Replacing side chains in a minibinder against a Paenibacillus DUF4871 protein

The target was a DUF4871 domain-containing protein from Paenibacillus, or possibly one domain of it. Its site consisted mostly of strands and loops, and the minibinder, 92 residues long, met it mainly through its first helix and nearby loops. All structures and changes in binding described here were computed predictions, not measurements.

Target sequence: MRRYLTMILLTIFISSCGTNTQEPNLTKWEVSPLFVSGPYTMIGKEGRLGFIYSDNELSRFYPGKQQKYMWHFWGSDPQKSQAKLGKEVKVIAVSKTTGKEMELMKTKVMQSGSYYVQSEIWDNEPAFRVPSMMSLPSPGLWRLDVYIDDKLFDSVVVRVHKKA

Starting binder sequence: QYSYFGYQADMLYIDFAMVLKKKFKIDVPIQTDVDHKKHIEYLLNVLKKNGLISDKDYKELMKLLKDKNIDKKGQEKFFKLLGKVLKELVKQ

Predicted starting complex, target first:
């Protein structure tokens, strides 16, 4: 038993180093955490990106079900939100099970009619938001790779549930 | 892919929902289907039931929402008026 612990640690270090270098996307297949932002529950990486999502029947992904999800982005200067106008947000979905890649959404940032009231409501105002209509075709884990003006920004991992 | 109407509707719905919950303790559902007009109609009715929109503004917004021949200028008028209603709620 004690010899296994030593061998496991050595193996883990070698595998982690090689895996992170060669295939970073395939080694982190974990459903992203939920977090609270303002009055909403979101899935993603707190302080960086996420979309409004709760782990319930209303918000869950099911095969072929198109639903609305509001993406929120942080980590850049919120006072520069006008510099985001016209930028393109693209999401490429990757299936863990099949390796299938598909463009899930592509949306250009528009001026909102909300007139920037968010700063009076939010304690940690997002730098910008985009609405989306997203549908994933099959059950299992899907990684949502988010590009802003064709540059990879970050990823969110979701589960597509079997038929409800 | 997102229409002008759909984009503005979804952005404003989320902001109205935040203000309603935070300032007025009124919960509205997260809208997940793509029927943007239905969601805005629901929101306007919540506002009316709670006395949070004038009868004049409610009637004008509903008239514009139901206009099957609305053009871009009419949609801009709609969201300008809806945005004004939101600003008034934020300031209460």
């Amino acid at each position: 038993m004690r010899r296994y612990l030593t061998m496991i640690l050595l193996t883990i270090f070698i595998s982690s180093c090689g895996t992170n270098t060669q295939e970073p996307n395939l080694t982190k297949w974990e459903v992203s955490p939920l977090f609270v932002s303002g009055p909403y529950t979101m899935i993603g990486k707190e302080g960086r990106l996420g979309f409004i999502y709760s782990d319930n029947e209303l918000s869950r992904f099911y095969p072929g079900k198109q639903q609305k999800y509001m993406w929120h982005f942080w980590g850049s200067d919120p006072q520069k939100s006008q510099a985001k106008l016209g930028k393109e947000v693209k999401v490429i979905a990757v299936s863990k099970t099949t390796g299938k890649e598909m463009e899930l959404m592509k949306t250009k940032v528009m001026q909102s009619g909300s007139y920037y009231v968010q700063s009076e409501i939010w304690d940690n105002e997002p730098a910008f938001r985009v609405p989306s209509m997203m549908s994933l075709p099959s059950p299992g884990l899907w990684r949502l790779d988010v590009y802003i003006d064709d540059k990879l920004f970050d990823s969110v991992v979701v589960r597509v549930h079997k038929k409800a | 892919q997102y229409s002008y109407f759909g984009y503005q509707a979804d952005m404003l719905y989320i902001d109205f929902a935040m203000v309603l919950k935070k300032k007025f303790k009124i919960d509205v559902p997260i809208q997940t289907d793509v029927d943007h007009k239905k969601h805005i109609e629901y929101l306007l009715n919540v506002l009316k039931k709670n006395g949070l929109i004038s009868d004049k503004d409610y009637k004008e917004l509903m008239k514009l929402l139901k206009d099957k021949n609305i053009d871009k200028k009419g949609q801009e008028k709609f969201f300008k008026l809806l945005g004004k209603v939101l600003k008034e709620l934020v300031k209460q």

Each step was compared with the reference, the best design up to that point. Replaced residues always belong to the binder, and the partners they touch belong to the target.

The first step made Met18Phe + Lys21Phe + His36Tyr. Met18, in the first helix, had packed against target Pro39, Tyr40, Ile121 and Trp122, while Lys21 and His36 only grazed the target. The design ranked lower. Phe21 settled on Pro39, but Phe18 no longer packed against Tyr40 or Trp122, suggesting that the rigid ring fitted less well than flexible methionine.

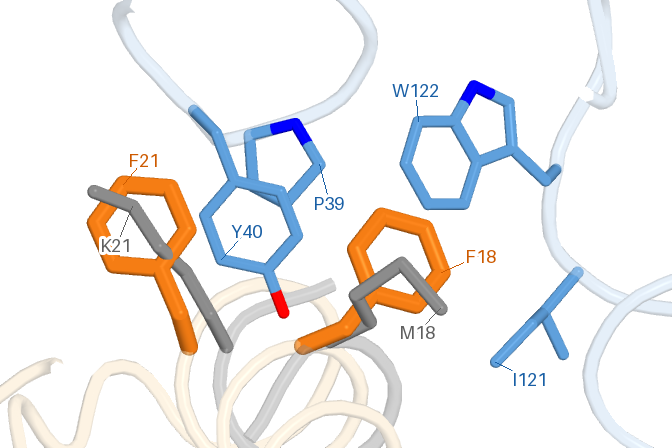
Met18Phe and Lys21Phe beside target Pro39, Tyr40, Ile121 and Trp122, with old side chains gray, new ones orange and target residues blue. Only one of the repeated predictions is pictured each time, with dashes for its possible hydrogen bonds; the discussion ignores those that don't recur across predictions.

Next came Gln8Ile + Ile14His + Val34Pro. Gln8 had hydrogen-bonded to the target's Gln111 backbone, Ile14 had rested on Tyr40 and Ile52, and Val34 on Gln66 and Met133. These replacements were expected to hurt. His14 hydrogen-bonded to His72 and Arg129 but left Ile52, while Ile8 lost the backbone bond and Pro34 lost Gln66. Burying a polar ring may have cost more than its bonds repaid.

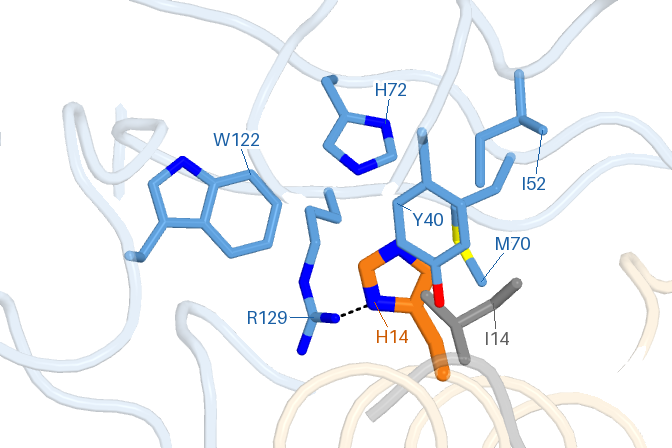
Ile14His among target Tyr40, Ile52, Met70, His72, Trp122 and Arg129.

In Tyr7Met + Met11Glu + Val90Arg, Tyr7 had covered target Thr107, Met110 and Pro131, bonding to the Met110 backbone. Met11 had touched Met70, Ser112 and Arg129, and Val90, in the fourth helix, Val117 and Glu120. The result fell below the reference. Met7 lacked the hydrogen bond, and Arg90 shifted to Tyr116 and Gln118. Glu11 kept only Met70 and formed no salt bridge with Arg129, probably leaving its charge poorly compensated.

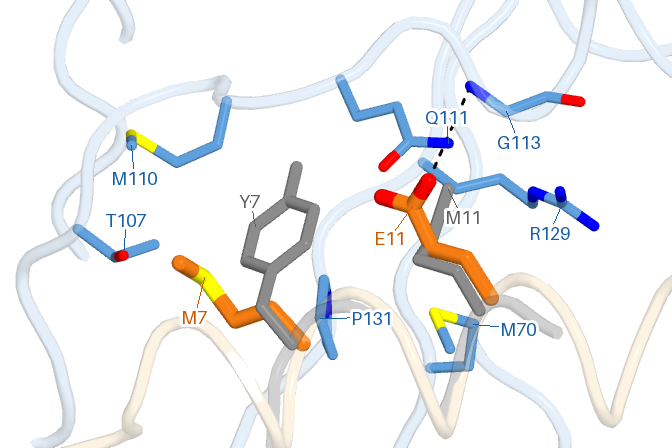
Tyr7Met and Met11Glu near target Met70, Met110, Arg129 and Pro131.

Thr32Leu + Lys80Asp changed a loop threonine that hydrogen-bonded to target Gln67 and a lysine with no lasting contact. The ranking hardly moved. Leu32 exchanged that bond for packing on Leu58 and Ser59, perhaps an even trade, and its backbone stayed paired with that of Lys68.

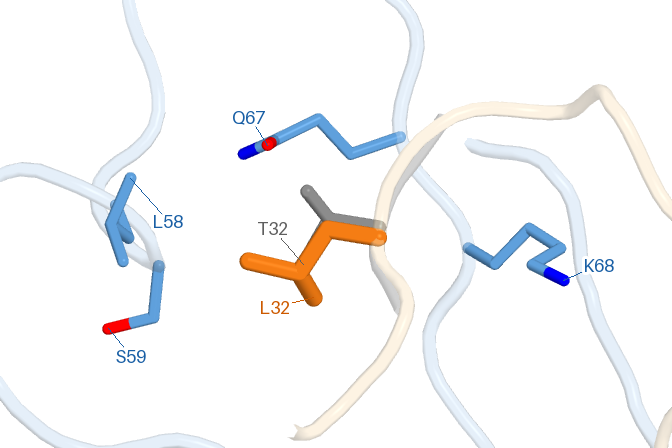
Thr32Leu beside target Leu58, Ser59, Gln67 and Lys68.

Gln1Tyr + Asp10Trp + Met11Arg followed. Gln1 had only brushed the target, Asp10 had formed a salt bridge with Lys68, and Met11 had lain against Met70 and Arg129. This combination ranked lower. Tyr1 and Trp10 both added packing, but the salt bridge disappeared and Arg11 put a positive charge beside Arg129. Electrostatics probably outweighed the added surface.

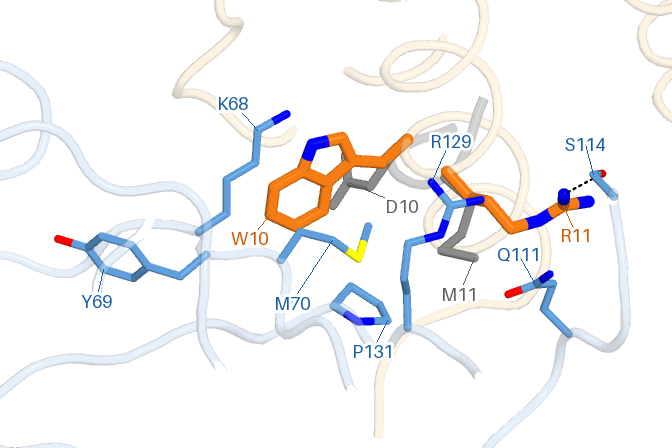
Met11Arg and Asp10Trp near target Lys68, Tyr69, Met70, Arg129 and Pro131.

Tyr7Leu + Met11Phe replaced the tyrosine on target Met110 and Pro131 and the methionine on Met70. The pair was expected to hurt. Phe11 kept its predecessor's partners and added Pro131, whereas Leu7 lost Thr107 and the backbone bond. Binder Gln8 also lost its bond to Gln111, so the new shapes may have unsettled this end of the helix.

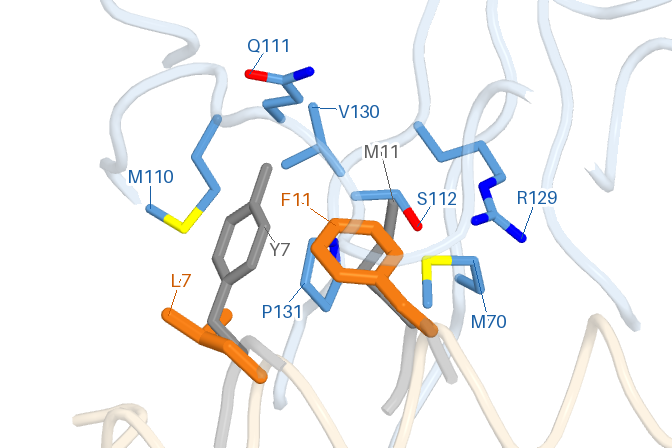
Met11Phe and Tyr7Leu near target Met70, Met110, Arg129 and Pro131.

With Tyr7Lys + His39Ala + Phe79Tyr, the same tyrosine changed alongside binder His39, which had hydrogen-bonded to target Lys68, and Phe79, which had no stable partner. The design ranked about level. Ala39 lost contact, but Lys7 still packed on Met110 and Pro131, presumably through its long hydrocarbon stem. Neither lost hydrogen bond appeared indispensable.

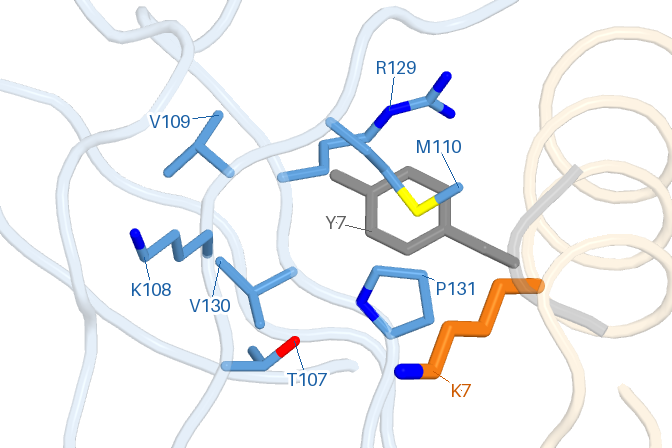
Tyr7Lys beside target Thr107, Met110 and Pro131.

Tyr7Ser + Met11Trp + Lys87Tyr again altered the residues over target Pro131 and Met70, plus a lysine that skimmed Val117. It ranked below the reference. Trp11 spread onto Met110 and Gln111, and Tyr87 packed on Val117, but Ser7 scarcely reached Met110 or Pro131. Bulk elsewhere apparently could not make up for uncovering that patch.

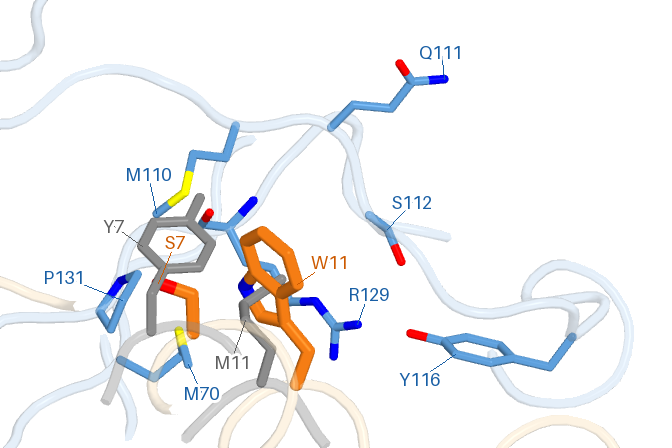
Met11Trp and Tyr7Ser near target Met70, Met110, Gln111, Arg129 and Pro131.

Gln8Leu + Met18Tyr replaced the glutamine bonded to the target's Gln111 backbone and the methionine among Pro39, Tyr40, Ile121 and Trp122. This design ranked higher and became the reference. Leu8 made little contact, while Tyr18 packed on Pro39, Tyr40 and Trp122, retaining the aromatic partners that Phe18 had lost. Its hydroxyl may have suited this partly polar pocket, though the two replacements were not tested apart.

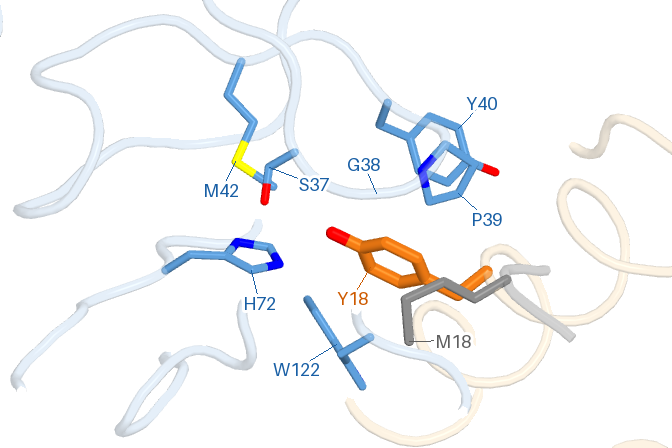
Met18Tyr among target Pro39, Tyr40, His72 and Trp122.

Ser3Asn + Ile14Thr changed a serine without steady contacts and an isoleucine now resting on target Ile52 and Met70. The design ranked far lower. Asn3 found no partner, and Thr14 left both hydrophobic residues for Tyr40, taking up a backbone bond that binder Ala17 lost. Weaker packing may have contributed, but the contacts did not account for so large a drop.

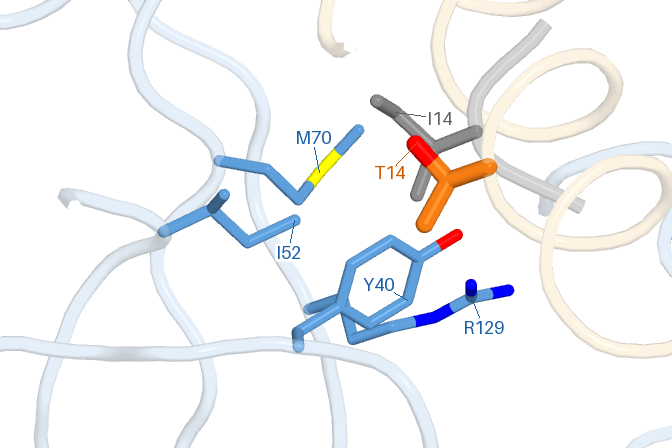
Ile14Thr near target Tyr40, Ile52 and Met70.

In Ile14Thr + Ile30Pro + Gly83Ser, the same isoleucine changed together with Ile30, which lay on target Tyr40 and Ile52, and Gly83, which grazed Tyr116. The set was expected to hurt. Thr14 kept Met70 this time, and Ser83 added little. Pro30 moved to Leu58, so neither position 14 nor 30 covered Ile52, a plausible cost.

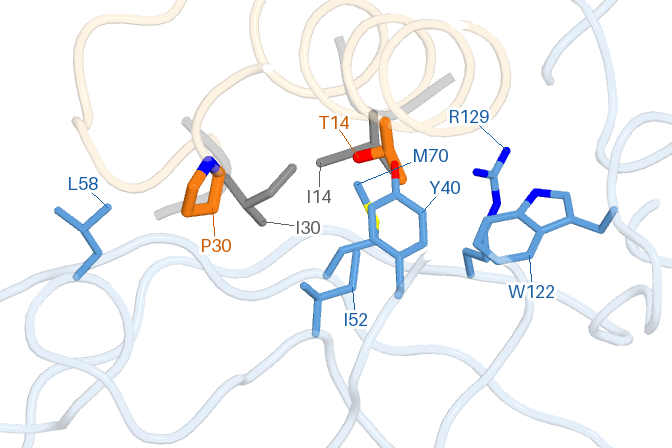
Ile14Thr and Ile30Pro near target Tyr40, Ile52, Leu58 and Met70.

Then came Ile14Thr + Gln31Asn + Phe79Met. Ile14 had packed on target Ile52 and Met70. Loop residue Gln31 had bonded to the Ile52 backbone and touched Ser59, Gln67 and Tyr69, while Phe79 had come to rest on Tyr116. The design ranked higher, and these replacements were carried forward too. Thr14 kept Met70, and Met79 left the interface. The shorter Asn31 bonded to the backbones of both Ile52 and Lys68, possibly anchoring the loop. The effect of Thr14 evidently depended on its companions, or was outweighed by them.

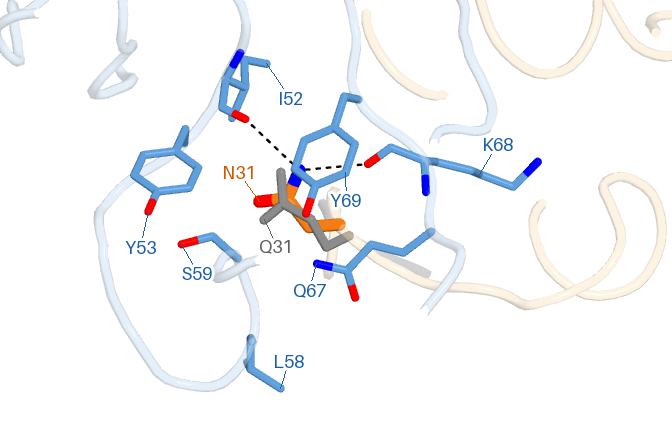
Gln31Asn among target Ile52, Ser59, Gln67, Lys68 and Tyr69.

Tyr2Leu + Leu8Phe + Asn31Ile replaced that asparagine, the lightly engaged Leu8, and a tyrosine lying on target Pro131, Ser132 and Met133. It ranked far below the reference. Phe8 gained packing on Met110 and Gln111, but Leu2 lost Ser132. Ile31, whose side chain cannot hydrogen-bond, gave up both backbone links, probably the larger loss.

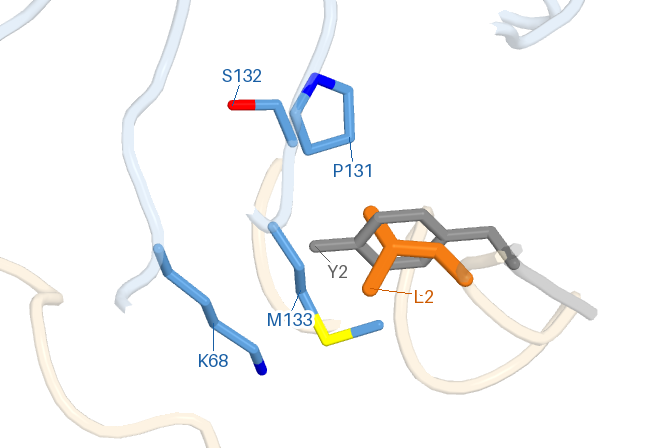
Tyr2Leu beside target Pro131, Ser132 and Met133.

For Met11Ile + Gly83Ser, the methionine had been touching target Met70, Gln111, Arg129 and Pro131, and the glycine had no regular partner. The ranking was essentially unchanged. Ser83 stayed clear of the target, and Ile11 retained Met70 and Arg129, suggesting that a medium-sized aliphatic side chain sufficed.

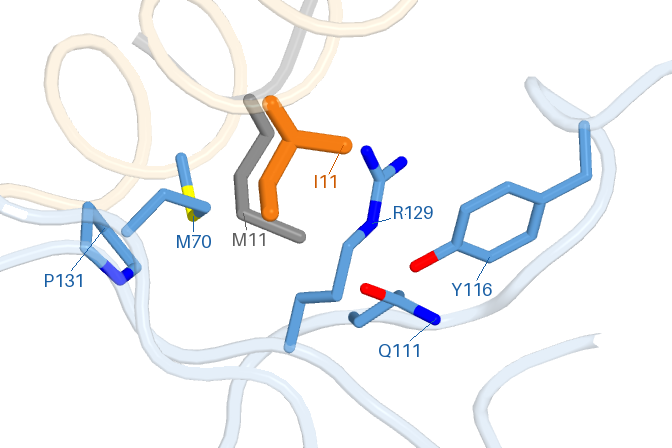
Met11Ile near target Met70, Gln111, Arg129 and Pro131.

Leu12Met + Val19Leu + Lys21Glu altered first-helix residues that had packed, respectively, on target Tyr115, on Ile121, and on Pro39 and Tyr40. Together they were expected to hurt. Met12 lost contact, Leu19 hardly reached Ile121, and Glu21 kept only Pro39. Binder Lys22 also let go of Ile121, so several small losses probably added up.

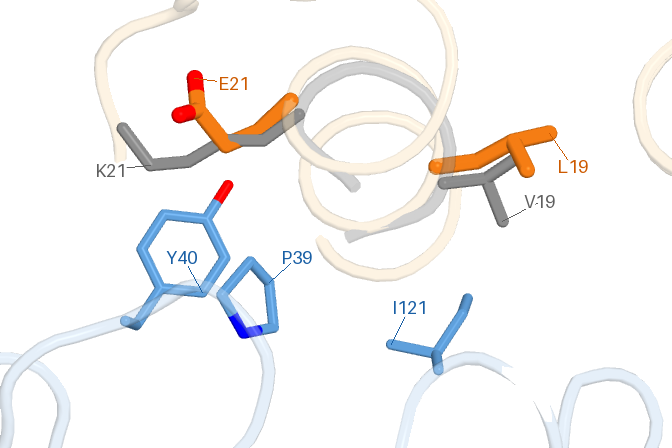
Lys21Glu and Val19Leu near target Pro39, Tyr40 and Ile121.

Tyr2Trp + Thr32Trp + Leu86Trp changed the tyrosine over target Pro131 to Met133, the threonine paired with the Lys68 backbone, and a leucine at the fringe of Tyr115. The design ranked alongside the reference. Trp2 added Thr107 and Trp86 engaged Tyr116 and Val117, but Trp32 lost the backbone pairing, and binder Tyr18 lost a hydrogen bond to His72. Gains and losses seemed to cancel.

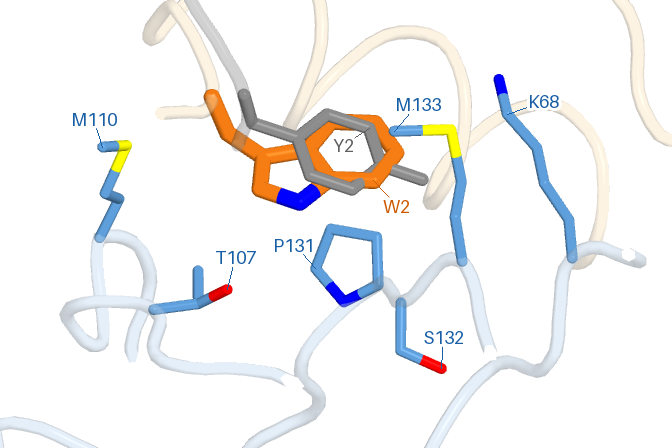
Tyr2Trp beside target Thr107, Pro131, Ser132 and Met133.

Leu8Gln + Thr14Ile + Asn31Gln restored starting residues. Leu8 had grazed target Gln111 and Tyr115, Thr14 had touched Met70, and Asn31 had linked the Ile52 and Lys68 backbones. The reversal ranked lower. Gln8 and Ile14 both regained contacts, yet Gln31 barely met Lys68, again pointing to the loop's hydrogen bonds without isolating them.

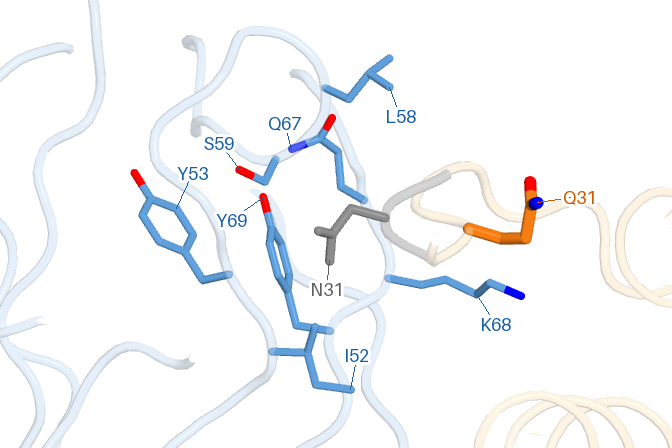
Asn31Gln near target Ile52, Ser59, Lys68 and Tyr69.

The best design overall therefore carried Gln8Leu + Ile14Thr + Met18Tyr + Gln31Asn + Phe79Met. It ranked far higher than the start, and its interface was predicted with confidence.

Final binder sequence: QYSYFGYLADMLYTDFAYVLKKKFKIDVPINTDVDHKKHIEYLLNVLKKNGLISDKDYKELMKLLKDKNIDKKGQEKFMKLLGKVLKELVKQ

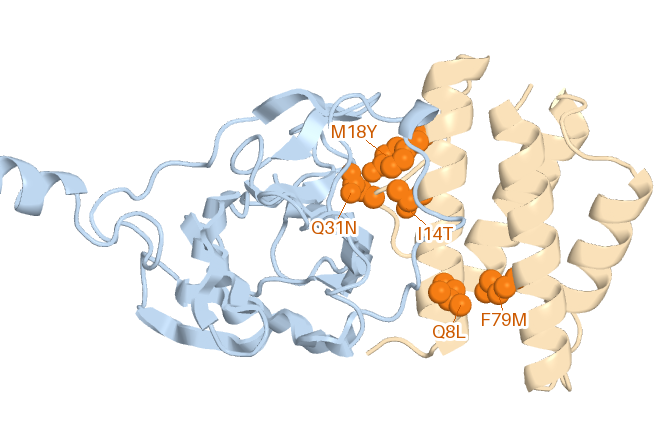
The whole final complex, with the target pale blue, the binder pale orange and side chains that differ from the start as orange spheres.

Although no replacement was tested alone, the predictions favored an interface carried by the binder's first helix and the following loop. In the helix, they favored tyrosine at 18, packed among target Pro39, Tyr40 and Trp122 and bonded to His72. Position 11 suited methionine or isoleucine against Met70, where threonine at 14 could also sit. Positions 2 and 7 suited an aromatic and a long side chain, respectively, around Pro131. The best design also kept Asp10 and Asp15 opposite target Lys68 and Arg129, and Val19, Lys21 and Lys22 along Ile121 and Pro39. In the loop, the predictions favored isoleucine at 30 over Ile52, asparagine at 31 reaching the target backbone, and intact backbone pairing at 32.

The changes to avoid, judging from the combinations that ranked lower, were a charge or large ring at 11, a very small residue at 7, loss of the acid at 10, proline at 30 and a nonpolar residue at 31. Extra bulk was not expected to help when it came at the expense of well-placed polar contacts.